A nanobody against the regulatory protein RecX

The target was RecX from a Betaproteobacteria bacterium, a member of a protein family known for regulating the recombinase RecA. Its site comprised a helical stretch from Q21 to R29, with the adjoining loop, and a second segment around R61, W63 and R68. Here, positively charged arginines surrounded the nonpolar I24, A28 and W63.

Target sequence: MAGRRSHPGPAQHLDAPALKQKAIRLLARRDRSRAEMEHLLAGYCDDGGTLAALLDELQARGWLSEARLAAQLVHSRRSRSSAVRIRHELARRGLEPDVIAESTAGLEETDLTAALALWRRRFGQPAADRAERERQVRFLLNRGFGHGIALKVLRLADEPDDSGSGG

Starting nanobody: QVQLQESGGGLVQPGGSLRLSCAASGFTISEYIMRWYRQAPGEEREFVAFIVPFYDSTNYADSVKGRFTISRDNGKNTLYLQMNSLKPEDTAVYFCVALLEGGDSSWGQGTQVTVSS

In silico complex, binder last:
Amino acid sequence: MAGRRSHPGPAQHLDAPALKQKAIRLLARRDRSRAEMEHLLAGYCDDGGTLAALLDELQARGWLSEARLAAQLVHSRRSRSSAVRIRHELARRGLEPDVIAESTAGLEETDLTAALALWRRRFGQPAADRAERERQVRFLLNRGFGHGIALKVLRLADEPDDSGSGG
Amino acid sequence: QVQLQESGGGLVQPGGSLRLSCAASGFTISEYIMRWYRQAPGEEREFVAFIVPFYDSTNYADSVKGRFTISRDNGKNTLYLQMNSLKPEDTAVYFCVALLEGGDSSWGQGTQVTVSS
């Protein structure tokens, strides 16, 4: 069982009003997850109950909102990433599972549209040979799109001039 | 009904000044976190400044620090952005934003600021 510090870094305990002001300033700068706020404020308050109650208050007030953060991230990532990859990023940022599920509900149904738009911006032209076609497929897979979606994008990129295989 | 209405944009020469206004209705501006954002053509929206409730504490993006001042007039329920020493890179549409209950935010329609010689 290695390796937790026995106490946090610099002890700058803040009283309740000062802690609240610091929390508000962090949230005023940008949206943050509850987990990030807990991490950022842990060194200023040695009572987890007090910190939890503060974050509950800020959430009720709407200044801490995981739903708003998730919506912002989905919006900013959708042009470059699949639904699965976006969901993984939200989880990595510590957002609650229910928030992730709600904010990404139905996103898979638009994966083809997102993949096609991404393909147009990055390549914009059908692959000239098999090696380039494999490269374009790999690019889409690396962005979290499924193989079926990737192949369908390349097929749609060949329409209407070429409906045959062999491209 | 919550509404934000920006005004005060326009064309100004480099080194000049503008004061943007954001009139609020349907809520009391001093009780909410308020932000200014800006967006140049083809770019993502960029944070400019915030002011918080209670102590009127403020903060600024590094690119505008020392030149811009966010403030509010509670009697007029209006947020301001005083912009001094304007540069061509300040050219953008400027938006005011309020962070509301329930996790929503309210945005104004924006006001154009153009800085050109």

Residues were numbered sequentially along each chain, without an antibody numbering scheme. All structures and shifts in binding were computed, and none was checked by measurement. Each design was built on the best one so far, called the baseline, and compared with it.

The first design changed D to N at position 104, in the binder's CDR3, and was predicted to bind about as strongly as the baseline. Both side chains only grazed target R68, so removing the negative charge apparently mattered little. The aspartate was kept.

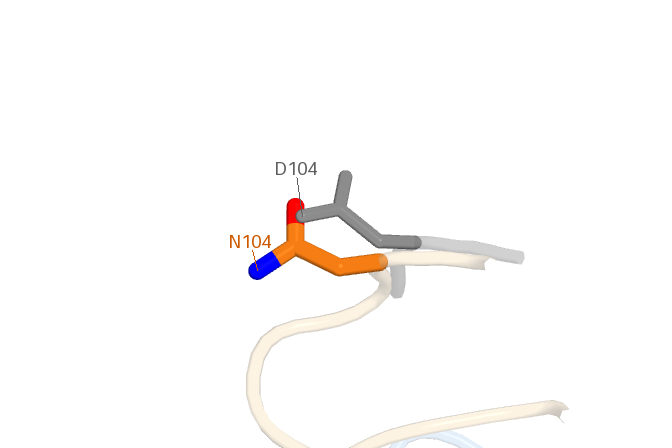
D to N at binder position 104, with no target residue near enough to draw; close-ups show old side chains in gray, new ones in orange and target residues in blue. Here and below, any dashes link polar atoms that lie close in one sampled model; a bond that most other predictions lack is treated as absent in the text.

Introduced together, F to H at position 50 in CDR2 and G to S at position 102 in CDR3 were a large setback for predicted binding. Binder F50 had rested against target R25, A28 and R29, while G102 only brushed target G62. The variant could not be placed reliably. A smaller, more polar ring may have covered the helix poorly, but the two effects could not be separated.

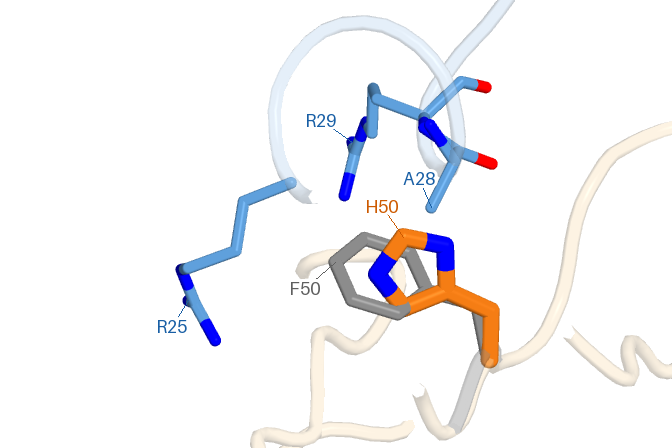
F to H at position 50, overlaid on the earlier pose, with target R25, A28 and R29.

Changing V to T at position 52 in CDR2 yielded a binder predicted to grip the target more firmly. Threonine has valine's branched shape, with a hydroxyl replacing one methyl, and it packed against target I24 as valine had. The contacts did not explain the gain. This design became the baseline.

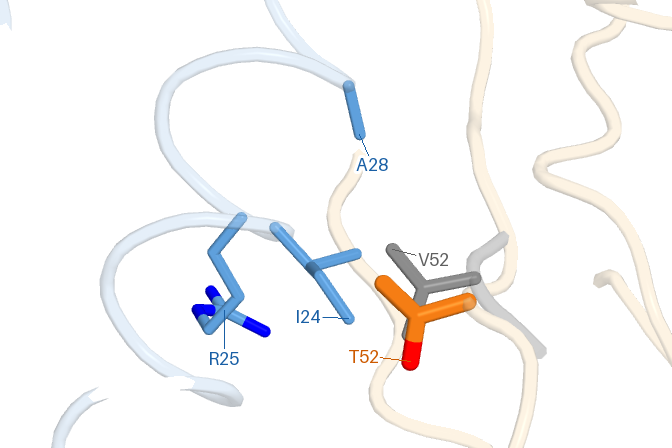
V to T at position 52, with target I24, R25 and A28.

With T to D at position 52, predicted binding deteriorated sharply, and no dependable model of the complex emerged. Threonine had lain against the nonpolar target I24, where a carboxylate would probably give up water with little in return, despite the arginines nearby.

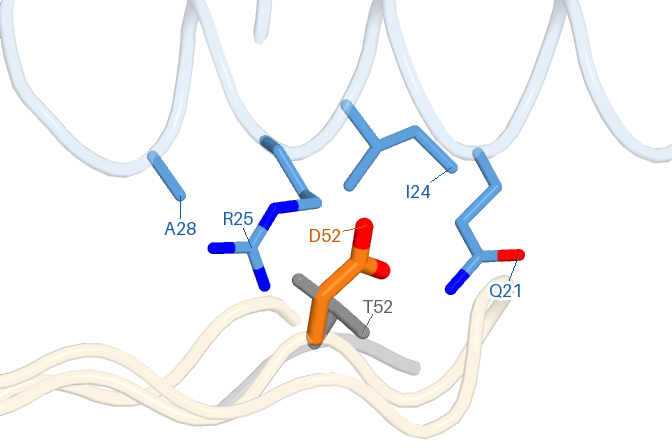
T to D at position 52, overlaid on the earlier pose, with target Q21, I24, R25 and A28.

The form with R to F at position 35 in CDR1 was predicted to hold the target far less tightly. Binder R35 had hydrogen-bonded to the backbone of target L27 and A28, near the end of their helix, where carbonyl oxygens tend to be exposed. Phenylalanine cannot donate such bonds, which may explain why the binder found no convincing position.

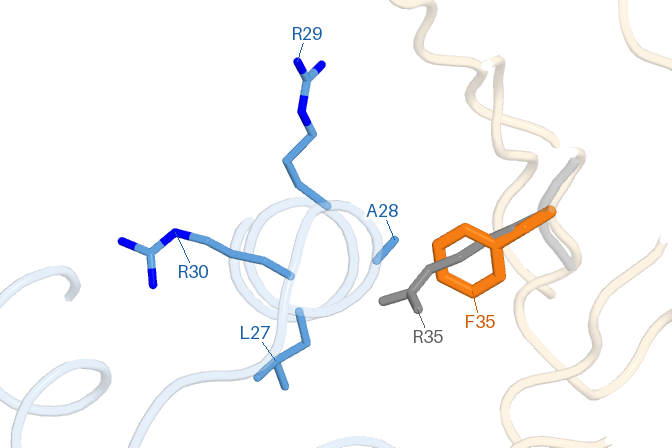
R to F at position 35, overlaid on the earlier pose, with target L27, A28, R29 and R30.

The next design changed E to Y at position 101 in CDR3 and was predicted to bind more weakly. Binder E101 had packed against target R61 and formed a salt bridge with it. The variant's placement was uncertain, but a neutral ring could not have supplied that charge pairing.

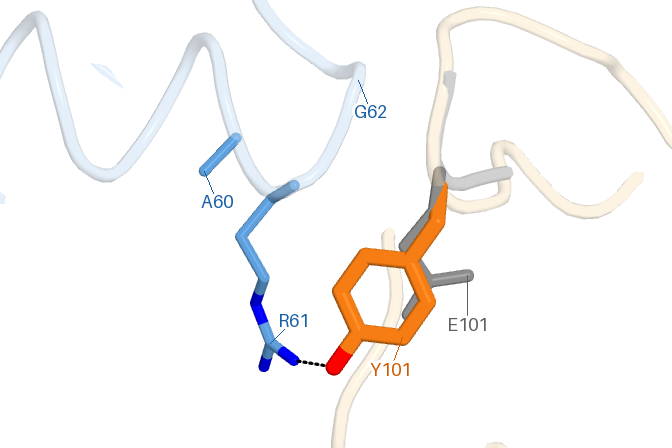
E to Y at position 101, with target A60, R61 and G62.

Combining R to F at position 35 with Y to W at position 55 in CDR2 set predicted binding back severely and left the docking unresolved. In the baseline, binder Y55 lay against target Q21 and hydrogen-bonded to the backbone of target P17. Since the change at position 35 had been very damaging alone, little could be learned about the tryptophan.

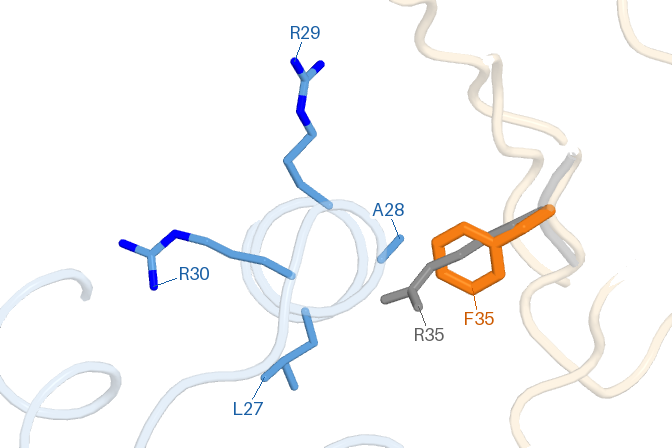
R to F at position 35 in the paired design, overlaid on the earlier pose, with target L27, A28, R29 and R30.

Y to L at position 55, with G to K at position 102, yielded a binder expected to grip about as firmly as the baseline. Leucine kept the packing on target Q21 but lost the bond to P17, and binder F54 lost contact with target W63. Lysine, like glycine, only skimmed target A60 and G62. The lost contacts seemed dispensable, although opposing effects could have canceled. Neither change was retained.

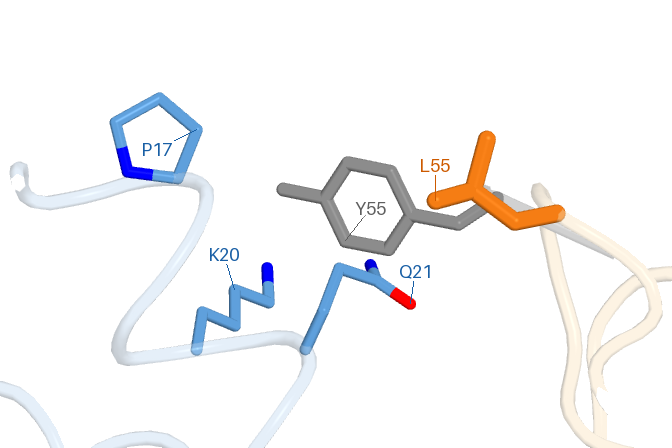
Y to L at position 55, with target P17, K20 and Q21.

For D to H at position 104, predicted binding improved. Histidine made only the same glancing contact with target R68, and binder F54 no longer packed on target I24, so the contacts offered no explanation. Charge removal alone seemed insufficient, since asparagine had made no clear difference. The new baseline carried T52 and H104.

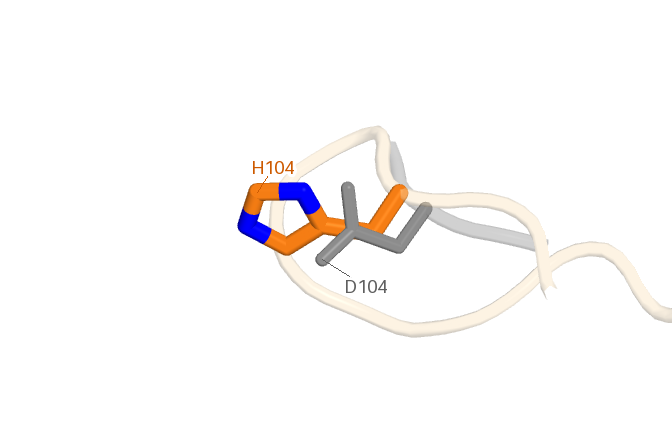
D to H at position 104, with no target residue near enough to draw.

The binder with F to L at position 50 and T to H at position 52 had a much looser predicted grip and no trustworthy pose. In the baseline, F50 covered target R25, A28 and R29, and T52 touched I24 and R25. Losing the flat ring or crowding the helix with histidine could each have been responsible.

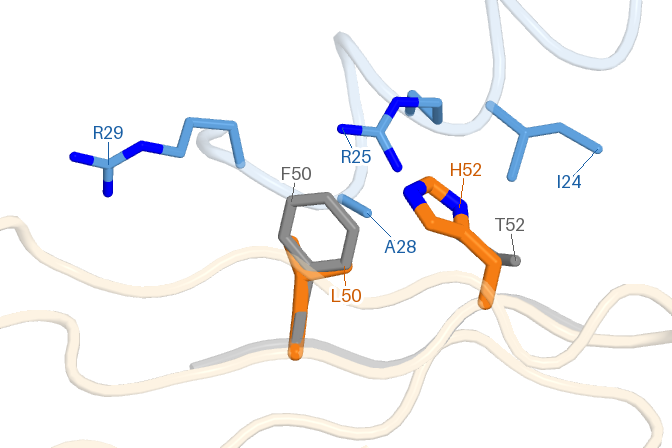
F to L at position 50 and T to H at position 52, overlaid on the earlier pose, with target I24, R25, A28 and R29.

A design with I to V at position 33 in CDR1 was computed to bind far more weakly. Binder I33 had bridged the two parts of the site by packing against target I24, A28 and W63. Valine is only one carbon smaller, yet the complex could no longer be modeled with confidence, suggesting that this nonpolar patch required a close fit.

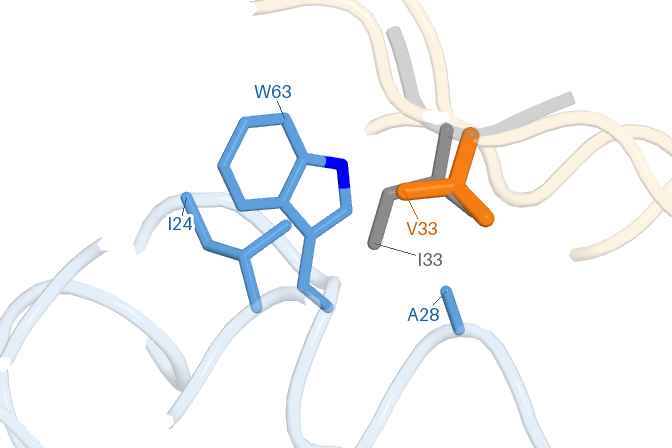
I to V at position 33, with target I24, A28 and W63.

Introducing R to N at position 35 was a major setback for predicted binding, with no well-defined complex. Asparagine can donate hydrogen bonds, but it is neutral and was probably too short to reach the backbone of target L27 and A28 as arginine had.

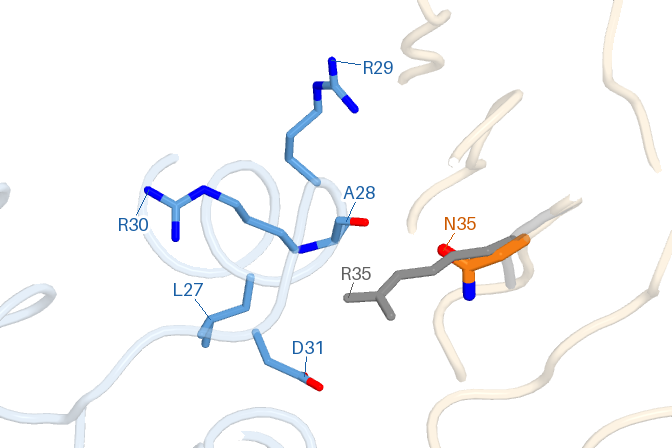
R to N at position 35, overlaid on the earlier pose, with target L27, A28, R29, R30 and D31.

F to Y at position 50, together with Y to F at position 55, yielded a firmer predicted grip. Binder Y50 preserved the packing on target R25, A28 and R29, while F55 touched I24 as well as Q21. Elsewhere, binder L99 gained packing on target R68, and binder S57 lost its hydrogen bond to target R25. The added packing may have helped, but neither change could be credited alone. Both joined T52 and H104 in the baseline.

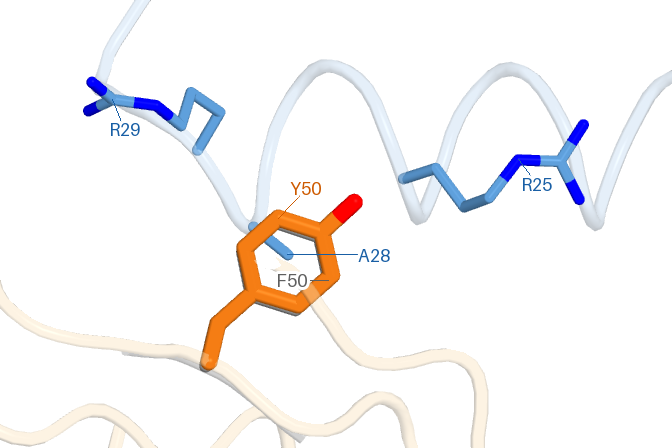
F to Y at position 50, with target R25, A28 and R29.

After E to D at position 31 in CDR1, predicted binding remained essentially unchanged. This binder residue hydrogen-bonded to target R61 through its backbone both before and after, so side-chain length apparently mattered little. The glutamate stayed.

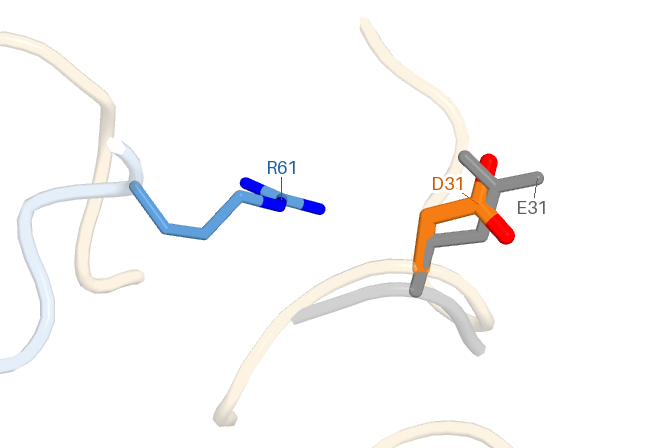
E to D at position 31, with target R61.

The form with S to R at position 30 in CDR1 was expected to hold the target about as tightly as the baseline. Neither side chain made a persistent contact with RecX, which probably let the position tolerate the added bulk and charge. The change was not adopted.

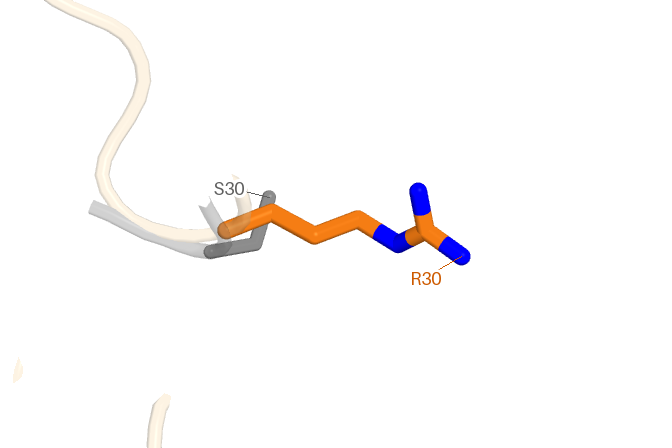
S to R at position 30, with no target residue near enough to draw.

The design changing R to G at position 35 was predicted to bind much more weakly and lacked a credible pose. Glycine left no side chain to bond with the backbone of target L27 and A28. With the phenylalanine and asparagine results, this suggested a need for arginine's combination of reach, charge and hydrogen-bond donors.

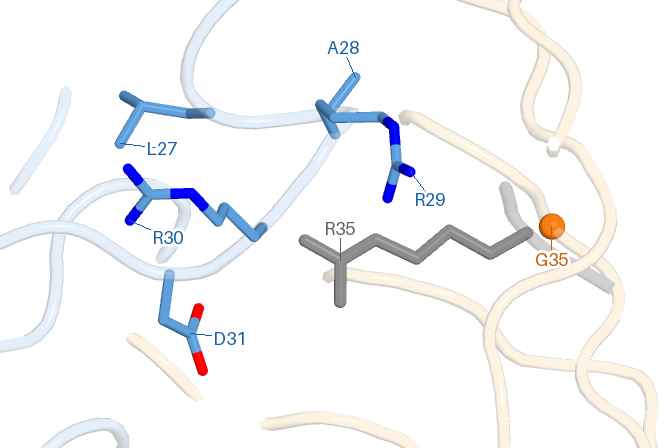
R to G at position 35, overlaid on the earlier pose, with target L27, A28, R29, R30 and D31.

Introduced into CDR3, S to M at position 105 was roughly neutral for predicted binding. Methionine packed against target R68, which serine had scarcely reached, but the added contact brought no clear benefit. The baseline stood.

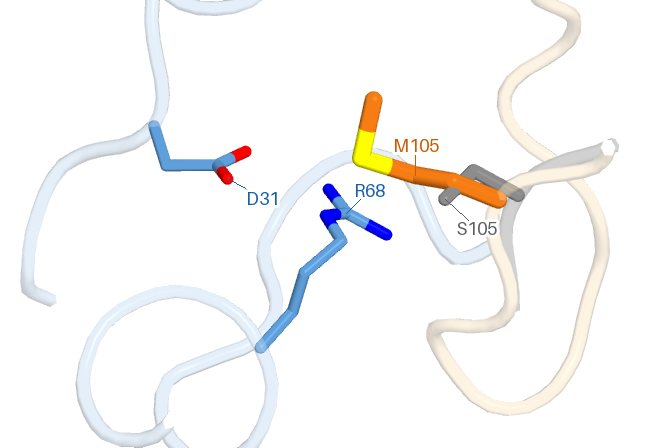
S to M at position 105, with target D31 and R68.

The best design therefore carried F to Y at position 50, V to T at position 52, Y to F at position 55 and D to H at position 104. It was predicted to bind far better than the starting nanobody, although its modeled interface was only moderately certain.

Final nanobody: QVQLQESGGGLVQPGGSLRLSCAASGFTISEYIMRWYRQAPGEEREFVAYITPFFDSTNYADSVKGRFTISRDNGKNTLYLQMNSLKPEDTAVYFCVALLEGGHSSWGQGTQVTVSS

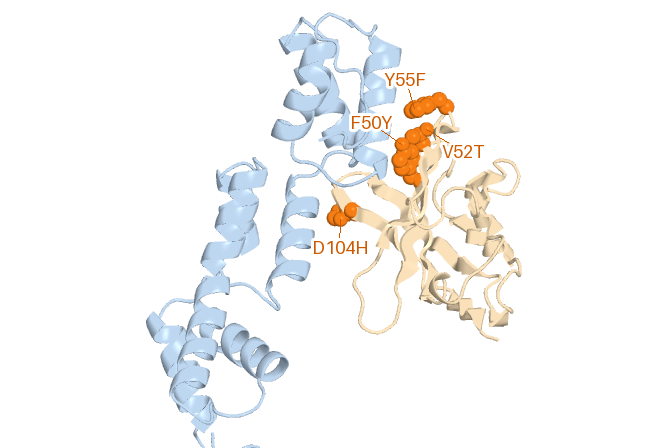
The whole final complex, with the target in pale blue, the binder in pale orange and side chains that differ from the start as orange spheres.

For this site, the predictions favored a binder with arginine at position 35 to bond with the target backbone at L27 and A28, isoleucine at 33 to fit against I24, A28 and W63, and glutamate at 101 to pair with R61. Along the target helix they favored the small, uncharged threonine at 52, with tyrosine at 50 and phenylalanine at 55 as a pair. Histidine was preferred at 104 for reasons that remained unclear. The backbones of binder E31, L99 and G103 supplied further bonds to target R61, W63 and R68, respectively, while positions 30, 31 and 105 tolerated the side chains tried.

The predictions argued against replacing binder R35, shortening I33, giving up the salt bridge of E101 or placing a negative charge at position 52. Histidine or leucine at position 50 also looked unfavorable, though each was seen only alongside another change.